User: What surface does this nanobody cover on its target, a fetuin-A-type cystatin domain of the antihemorrhagic factor HSF from Protobothrops flavoviridis?

Target: VRGDLECDDKEAKNWADDAVRYINEHKLHGHKQALNVIKNICVVPWNGDLVAVFLELNLLETECHVLDPTPVEKCTVRQQHNHAVEMDCDAKIMFNVETFKRDVFVKCH

Starting nanobody: QLQLVESGGGLVQAGGSMRLSCAASRNIIISINGWHRQAPGKQRELVAKIFAEFAKYADSVKGRFTISRDNTKNTVYLQMNSLKVEDTAVYYCAAANRDGDWLYWGQGTQVTVSS

This is the structural model for those sequences.
């Protein structure tokens, strides 16, 4: 998936994949979400060793249930009434530039 | 695919200043960028790194070197002040992934500090 932004496409996708992994790992029920579009990415200095990576994402529901061990990249996009099931999410990744630790916060609509 | 090209090196007297530039072939705003150096017979070492506006420095250069970035020009800079003979090295521009692996490297620019 390539974002519509003027950022480095490879690095933008890597950050988005972290957010999607977090979403899928924290769902108790339902189907895994796959990345469709990176609508926006913004990197902001925070404090200490932290920077914040803000993402606006459009996701597609897949046929794989969240407990299915199949990687989401291999899951077929789910169709309902001849349309893909979409979800928009805002994510914040707090990244420590010294330890490389990532803390992910997500709100989906 | 990302290409990094250094410039600005050369000969400088101890106590002097020099500015290195690193032009990137693509937008680098969300990349971790850094300057490394390698003196003859020594291991390559990280000198400074930058992500967004956050910068970190090796102890040996703190207070003397400043890394910065101009996102409109896709260019990373290293301003080197109060240069010492020990700063003599080939300086490399590099970019890292989010796990700290330096995957992209320039060809290097020689900095020689004479006493």
């Amino acid at each position: 998936v390539r974002g519509d932004l003027e950022c480095d496409d490879k690095e933008a996708k890597n950050w988005a994949d972290d957010a999607v992994r977090y979403i899928n790992e924290h769902k108790l029920h339902g189907h895994k979400q796959a990345l469709n579009v990176i609508k926006n990415i913004c990197v902001v200095p925070w404090n200490g060793d932290l920077v914040a990576v803000f993402l606006e994402l459009n996701l597609l529901e897949t046929e794989c249930h969240v407990l299915d061990p199949t990687p989401v990249e291999k899951c077929t996009v789910r169709q309902q009434h001849n349309h893909a099931v979409e979800m928009d999410c805002d994510a914040k990744i707090m990244f420590n530039v010294e330890t490389f630790k990532r803390d992910v916060f997500v709100k989906c609509h | 695919q990302l290409q990094l090209v250094e410039s600005g090196g050369g000969l400088v007297q101890a106590g002097g200043s020099m500015r290195l530039s690193c032009a990137a072939s693509r937008n680098i705003i969300i990349s971790i960028n850094g300057w490394h150096r390698q003196a003859p017979g020594k291991q390559r070492e990280l000198v400074a790194k930058i992500f967004a506006e956050f910068a970190k420095y090796a102890d040996s250069v703190k207070g003397r070197f400043t890394i910065s970035r101009d996102n409109t020009k896709n260019t990373v800079y290293l301003q080197m002040n109060s240069l010492k003979v020990e700063d003599t090295a080939v300086y490399y521009c590099a970019a890292a992934n989010r796990d700290g692996d330096w995957l992209y490297w320039g060809q290097g620019t020689q900095v020689t500090v004479s006493s």

Reply: It covers one face of a helix, the adjacent strands and nearby loops, where hydrophobic side chains lie among charged ones. All structures and binding outcomes here come from computation, not experiment. Numbering runs sequentially along each chain, without an antibody scheme. Each design builds on the best design so far, and its mutations carry forward only if it does better.

User: Is isoleucine 30 to leucine with aspartate 99 to glycine better, worse or the same as the start?

Reply: About the same, by prediction. The start has no reliable pose for comparison. Here Leu30 in CDR1 settles among target residues including Leu5, Trp15 and Ile41, while Gly99 in CDR3 hardly reaches the target.

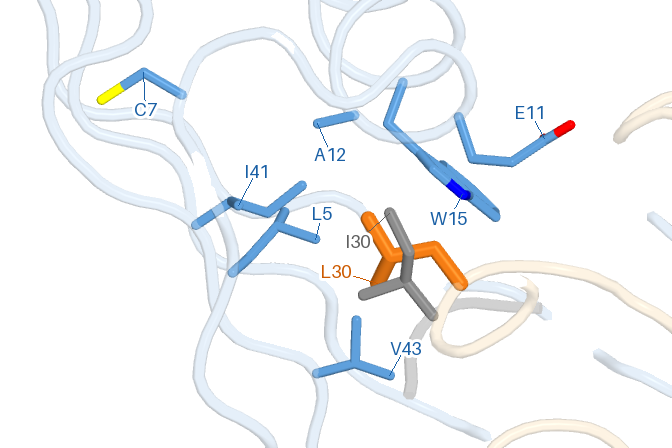
Isoleucine 30 to leucine, with the old side chain gray, the new one orange, and target residues including Leu5, Trp15 and Ile41 blue. The close-ups each come from a single predicted structure, whose polar contacts are dashed; the description keeps to bonds found in a majority of the models.

User: Is the binder improved by isoleucine 30 to glutamine with phenylalanine 54 to glycine?

Reply: It appears not; predicted binding worsens. Neither version is placed with confidence, so contacts cannot explain why.

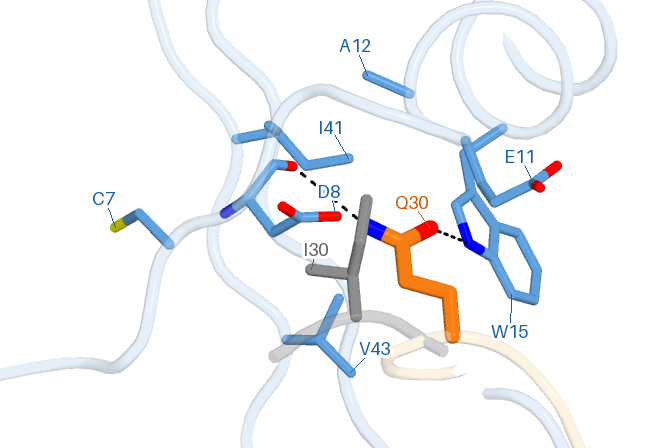
Isoleucine 30 to glutamine, near target Glu11, Trp15 and Ile41.

User: Rate phenylalanine 51 to tyrosine as a modification.

Reply: Most likely neutral for predicted binding. It adds a hydroxyl in CDR2, and the pose remains uncertain.

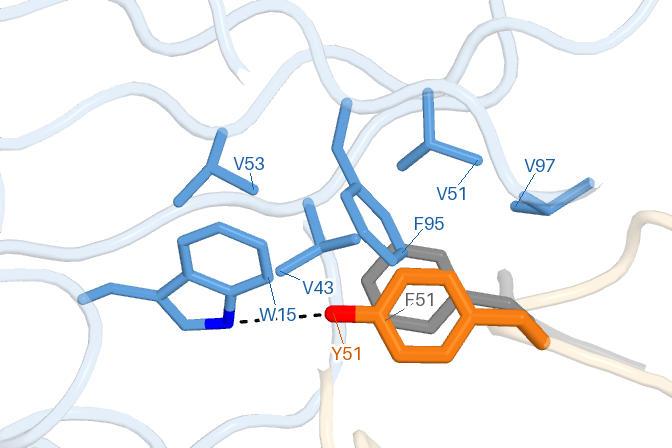
Phenylalanine 51 to tyrosine, among target Trp15, Val43 and Phe95.

User: Before I order alanine 52 to phenylalanine, does it hurt binding?

Reply: Yes, binding is predicted to suffer. This CDR2 side chain becomes much larger, but no dependable pose shows whether bulk is the cause.

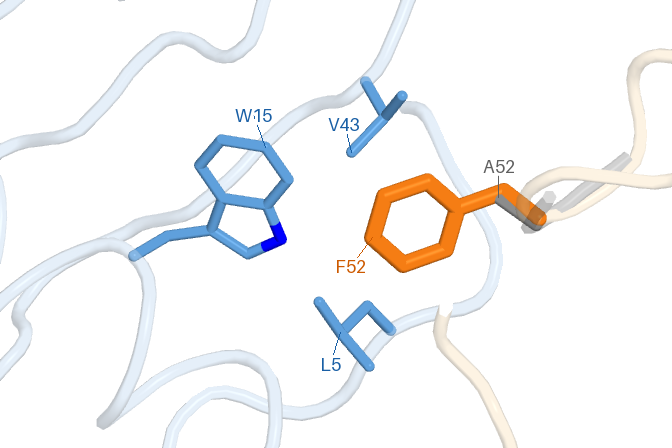
Alanine 52 to phenylalanine, near target Leu5, Trp15 and Val43, with the old binder overlaid on the new pose.

User: Is serine 31 to tyrosine better, worse or the same?

Reply: Far better in the predictions, and it carries forward. The binder now has a credible pose, with Tyr31 in CDR1 hydrogen bonding to target Asp9 and resting against target Glu11. Tyrosine probably suits this acidic patch because its hydroxyl reaches farther than serine's and its ring adds packing surface.

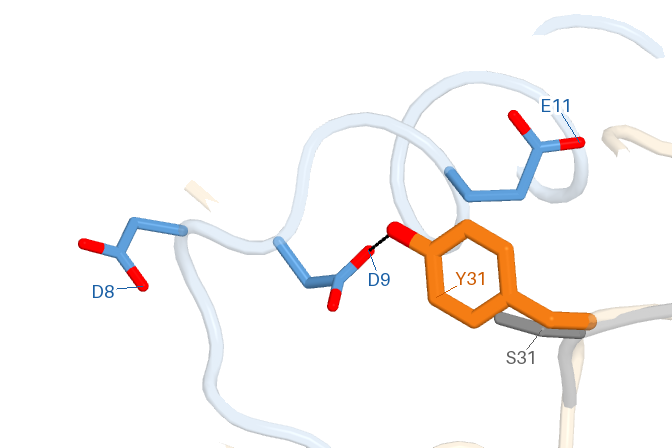
Serine 31 to tyrosine, beside target Asp8, Asp9 and Glu11.

User: Does phenylalanine 54 to valine improve the binder?

Reply: It appears so; predicted binding improves, and the mutation stays. In CDR2, phenylalanine touches target Asp49 and Val97; valine keeps both and adds Pro45 and Val51. Binder Phe51 also gains target Trp15, and binder Lys49 bonds to the target's Val97 backbone, though some packing elsewhere is lost. Valine may let the loop sit more snugly.

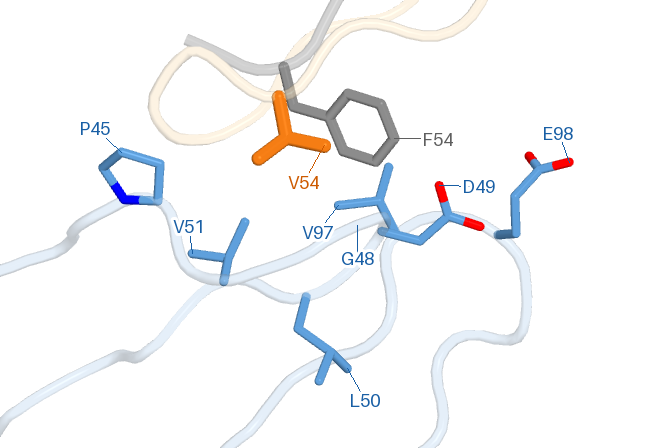
Phenylalanine 54 to valine, among target Pro45, Asp49, Val51 and Val97.

User: How would you rate alanine 52 to glutamate?

Reply: Most likely harmful to computed binding. Alanine nestles against target Val43, Val44, Pro45 and Val51. Glutamate keeps these and reaches target Val1, but its charge probably fits poorly among nonpolar neighbours. Both larger residues tried here do worse than alanine.

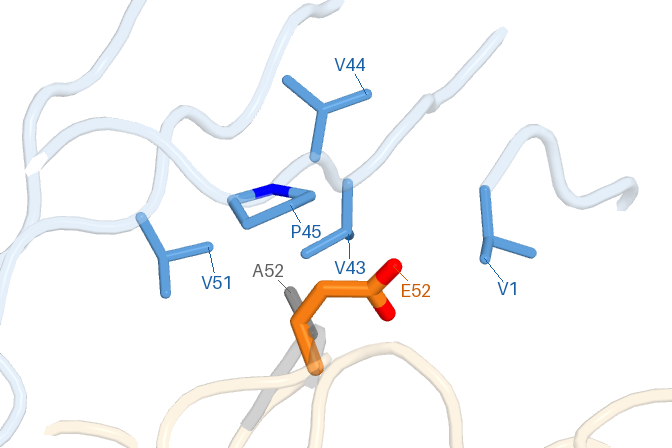
Alanine 52 to glutamate, against target Val1, Val43, Pro45 and Val51.

User: Would isoleucine 29 to valine with isoleucine 30 to tryptophan hurt binding?

Reply: No, the pair is predicted to be essentially neutral. Binder Trp30 gains target Cys42, Val43 and Val53 but gives up Leu5 and a backbone hydrogen bond to Trp15. Binder position 29 trades target Gly3 for a glancing contact with Val43. Gains and losses may cancel.

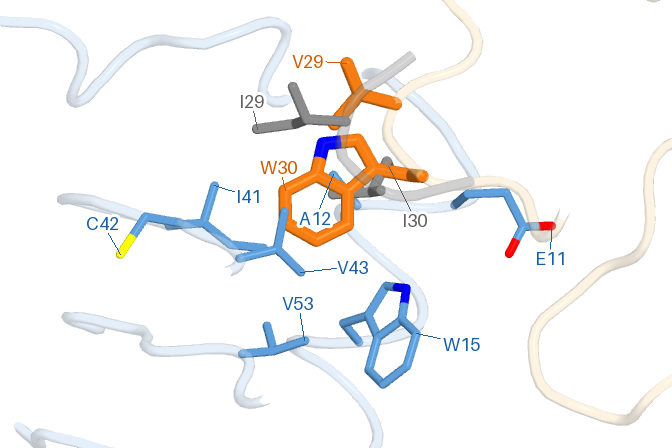
Isoleucine 30 to tryptophan and isoleucine 29 to valine, with target Trp15, Ile41 and Val43.

User: How does glycine 100 to isoleucine compare with the best design so far?

Reply: Far worse, by prediction. In CDR3, glycine only grazes the target's Phe100; isoleucine packs against that ring, while binder Ile32 loses it. This exchange hardly explains so large a drop. The loop may need glycine's small size or backbone freedom.

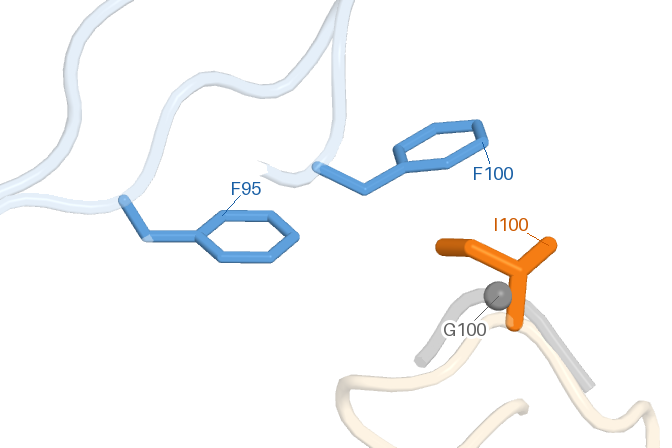
Glycine 100 to isoleucine, near target Phe95 and Phe100.

User: Is the binder improved by lysine 56 to tyrosine with aspartate 99 to tryptophan?

Reply: It appears not; modelled binding worsens sharply. Binder Lys56 in CDR2 forms a salt bridge with target Asp49, and binder Asp99 with target Arg102. The aromatic replacements offer only packing, on target Glu98 and Arg102 respectively. Lost charge pairing is a plausible cause, but neither mutation is tested alone.

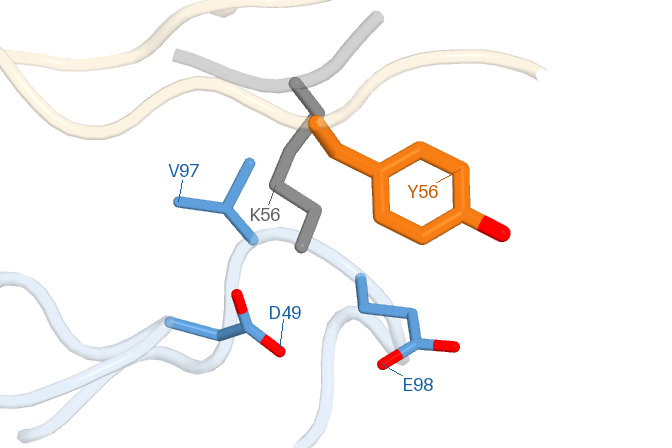
Lysine 56 to tyrosine, beside target Asp49, Val97 and Glu98.

User: Rate phenylalanine 51 to isoleucine together with arginine 98 to tyrosine.

Reply: Very harmful, the predictions suggest. Binder Phe51 fills a hydrophobic patch of target Trp15, Val43, Val51, Val53, Phe95 and Val97, whereas isoleucine reaches only Val43 and Val97. In CDR3, Tyr98 replaces arginine's salt bridge to target Asp18 with a hydrogen bond. Either change could contribute.

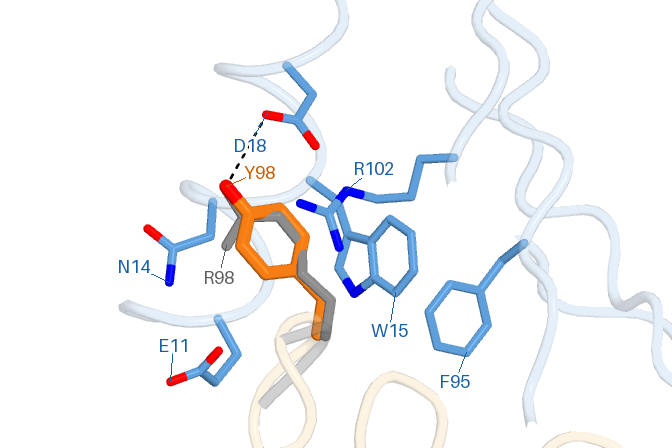
Arginine 98 to tyrosine in the double mutant, near target Trp15, Asp18 and Arg102.

User: Before I order arginine 98 to tyrosine alone, does it hurt?

Reply: Yes, predicted binding suffers. Tyrosine still lies along the target helix but loses the salt bridge to Asp18 and a backbone hydrogen bond to Glu11 there. The drop is smaller than for the pair, suggesting that replacing binder Phe51 carries its own cost.

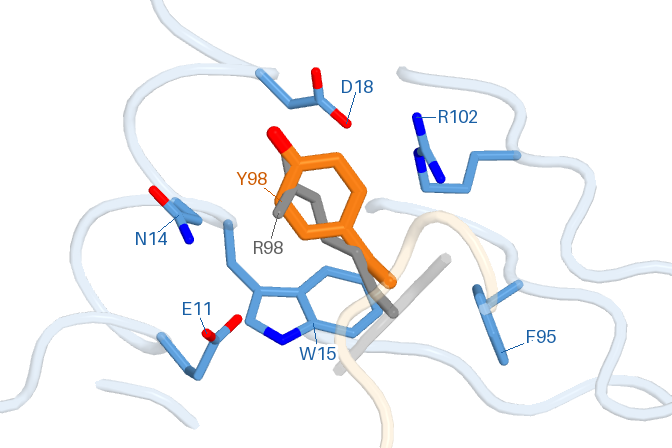
Arginine 98 to tyrosine alone, near target Glu11, Trp15 and Asp18.

User: Is valine 54 to tyrosine better, worse or the same?

Reply: About the same, as modelled, so valine stays. Tyrosine exchanges packing on target Pro45 and Val51 for hydrogen bonds to target Asp49 and Glu98. Those bonds may explain why this ring matches valine when phenylalanine does not.

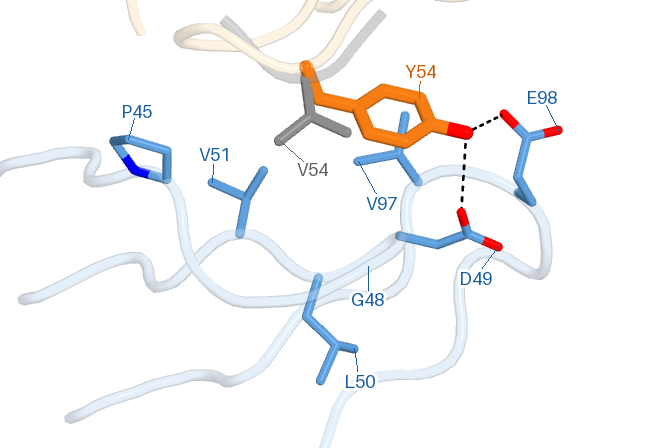
Valine 54 to tyrosine, among target Asp49, Val97 and Glu98.

User: Does isoleucine 30 to valine with aspartate 99 to asparagine improve the binder?

Reply: It appears so; computed binding improves, and both carry forward. Binder Val30 keeps isoleucine's contacts except target Ala12, while binder Asn99 holds target Arg102 by a hydrogen bond instead of a salt bridge. Binder Asn27 and Tyr31 gain packing on target Asp4 and Asp9 respectively. CDR1 may seat better, but the credit belongs to the pair.

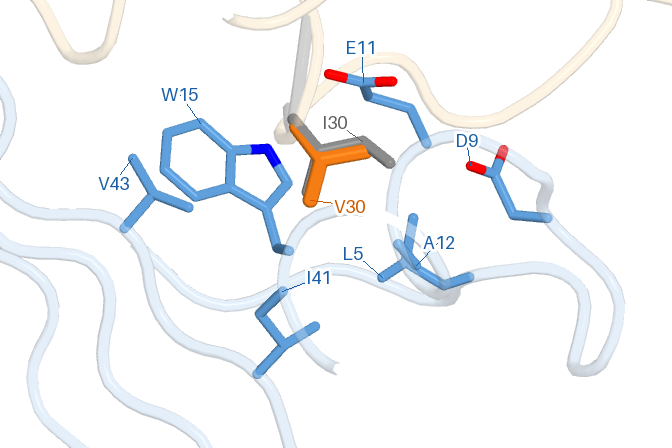
Isoleucine 30 to valine, among target Leu5, Glu11, Trp15 and Ile41.

User: Rate valine 30 to phenylalanine.

Reply: Most likely harmful to predicted binding. The ring picks up target Ala12 and Val43 but stops packing on Leu5 and Trp15. Binder Asn27 loses packing too, and binder Tyr31 loses its hydrogen bond to target Asp9, suggesting that the ring shifts CDR1.

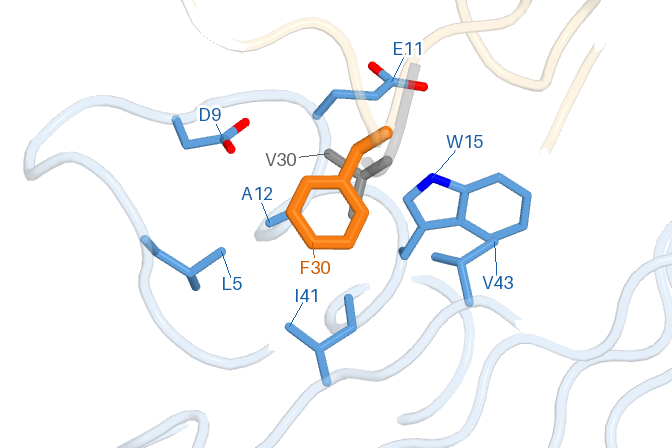
Valine 30 to phenylalanine, near target Leu5, Asp9, Trp15 and Val43.

User: Does valine 30 to phenylalanine hurt when combined with isoleucine 32 to valine?

Reply: No, the prediction is essentially neutral, so neither is kept. Binder Phe30 again stops packing on target Leu5 and Trp15, but now also touches Asp9. Binder Val32 meets target Phe95 and Phe100 as isoleucine does. The smaller neighbour may help CDR1 accommodate the ring.

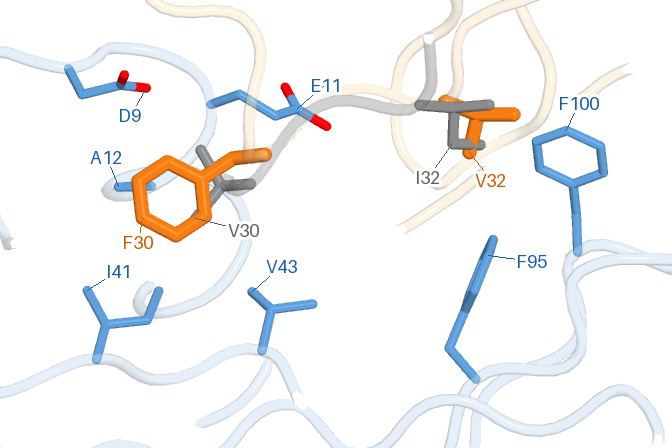
Valine 30 to phenylalanine and isoleucine 32 to valine, with target Asp9, Ile41, Phe95 and Phe100.

User: On the best design so far, is arginine 98 to tyrosine better, worse or the same?

Reply: Worse again, by prediction. This time tyrosine keeps arginine's backbone hydrogen bonds and packing partners, and removes a positive charge near target Arg21 and Arg102. The missing salt bridge to target Asp18 is therefore the likeliest cause.

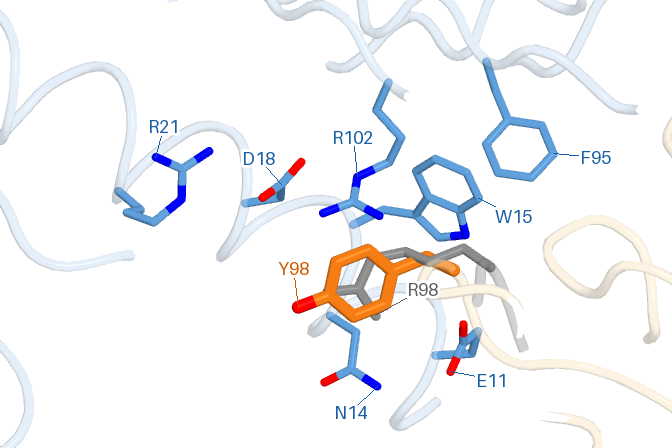
Arginine 98 to tyrosine, beside target Asp18, Arg21 and Arg102.

User: Which design is best overall?

Reply: The one combining serine 31 to tyrosine, phenylalanine 54 to valine, isoleucine 30 to valine and aspartate 99 to asparagine. It is predicted to bind far better than the start, with a confidently modelled interface.

Its sequence: QLQLVESGGGLVQAGGSMRLSCAASRNIIVYINGWHRQAPGKQRELVAKIFAEVAKYADSVKGRFTISRDNTKNTVYLQMNSLKVEDTAVYYCAAANRNGDWLYWGQGTQVTVSS

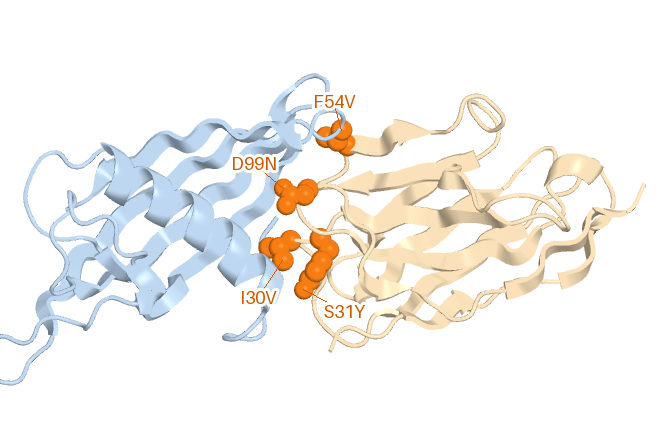
The final complex, with the target pale blue, the binder pale orange, and side chains that differ from the start as orange spheres.

User: What does this target want from a binder?

Reply: The predictions favor a hydrophobic centre with polar partners around it. Binder Phe51 spans the patch around target Trp15 and Phe95, supported by a small Ala52 and by Val54, for which tyrosine can substitute. In CDR1, they favor Tyr31 reaching target Asp9, a compact hydrophobic residue at 30, and an aliphatic one at 32.

At the edges, they favor binder Arg98 facing target Asp18 and, on evidence from paired mutations only, binder Lys56 facing target Asp49 and binder Asn99 facing target Arg102.

On the binder, they argue against bulk or negative charge at 52, isoleucine at 51 or 100, phenylalanine at 30 without a smaller residue at 32, and trading salt bridges for aromatic packing.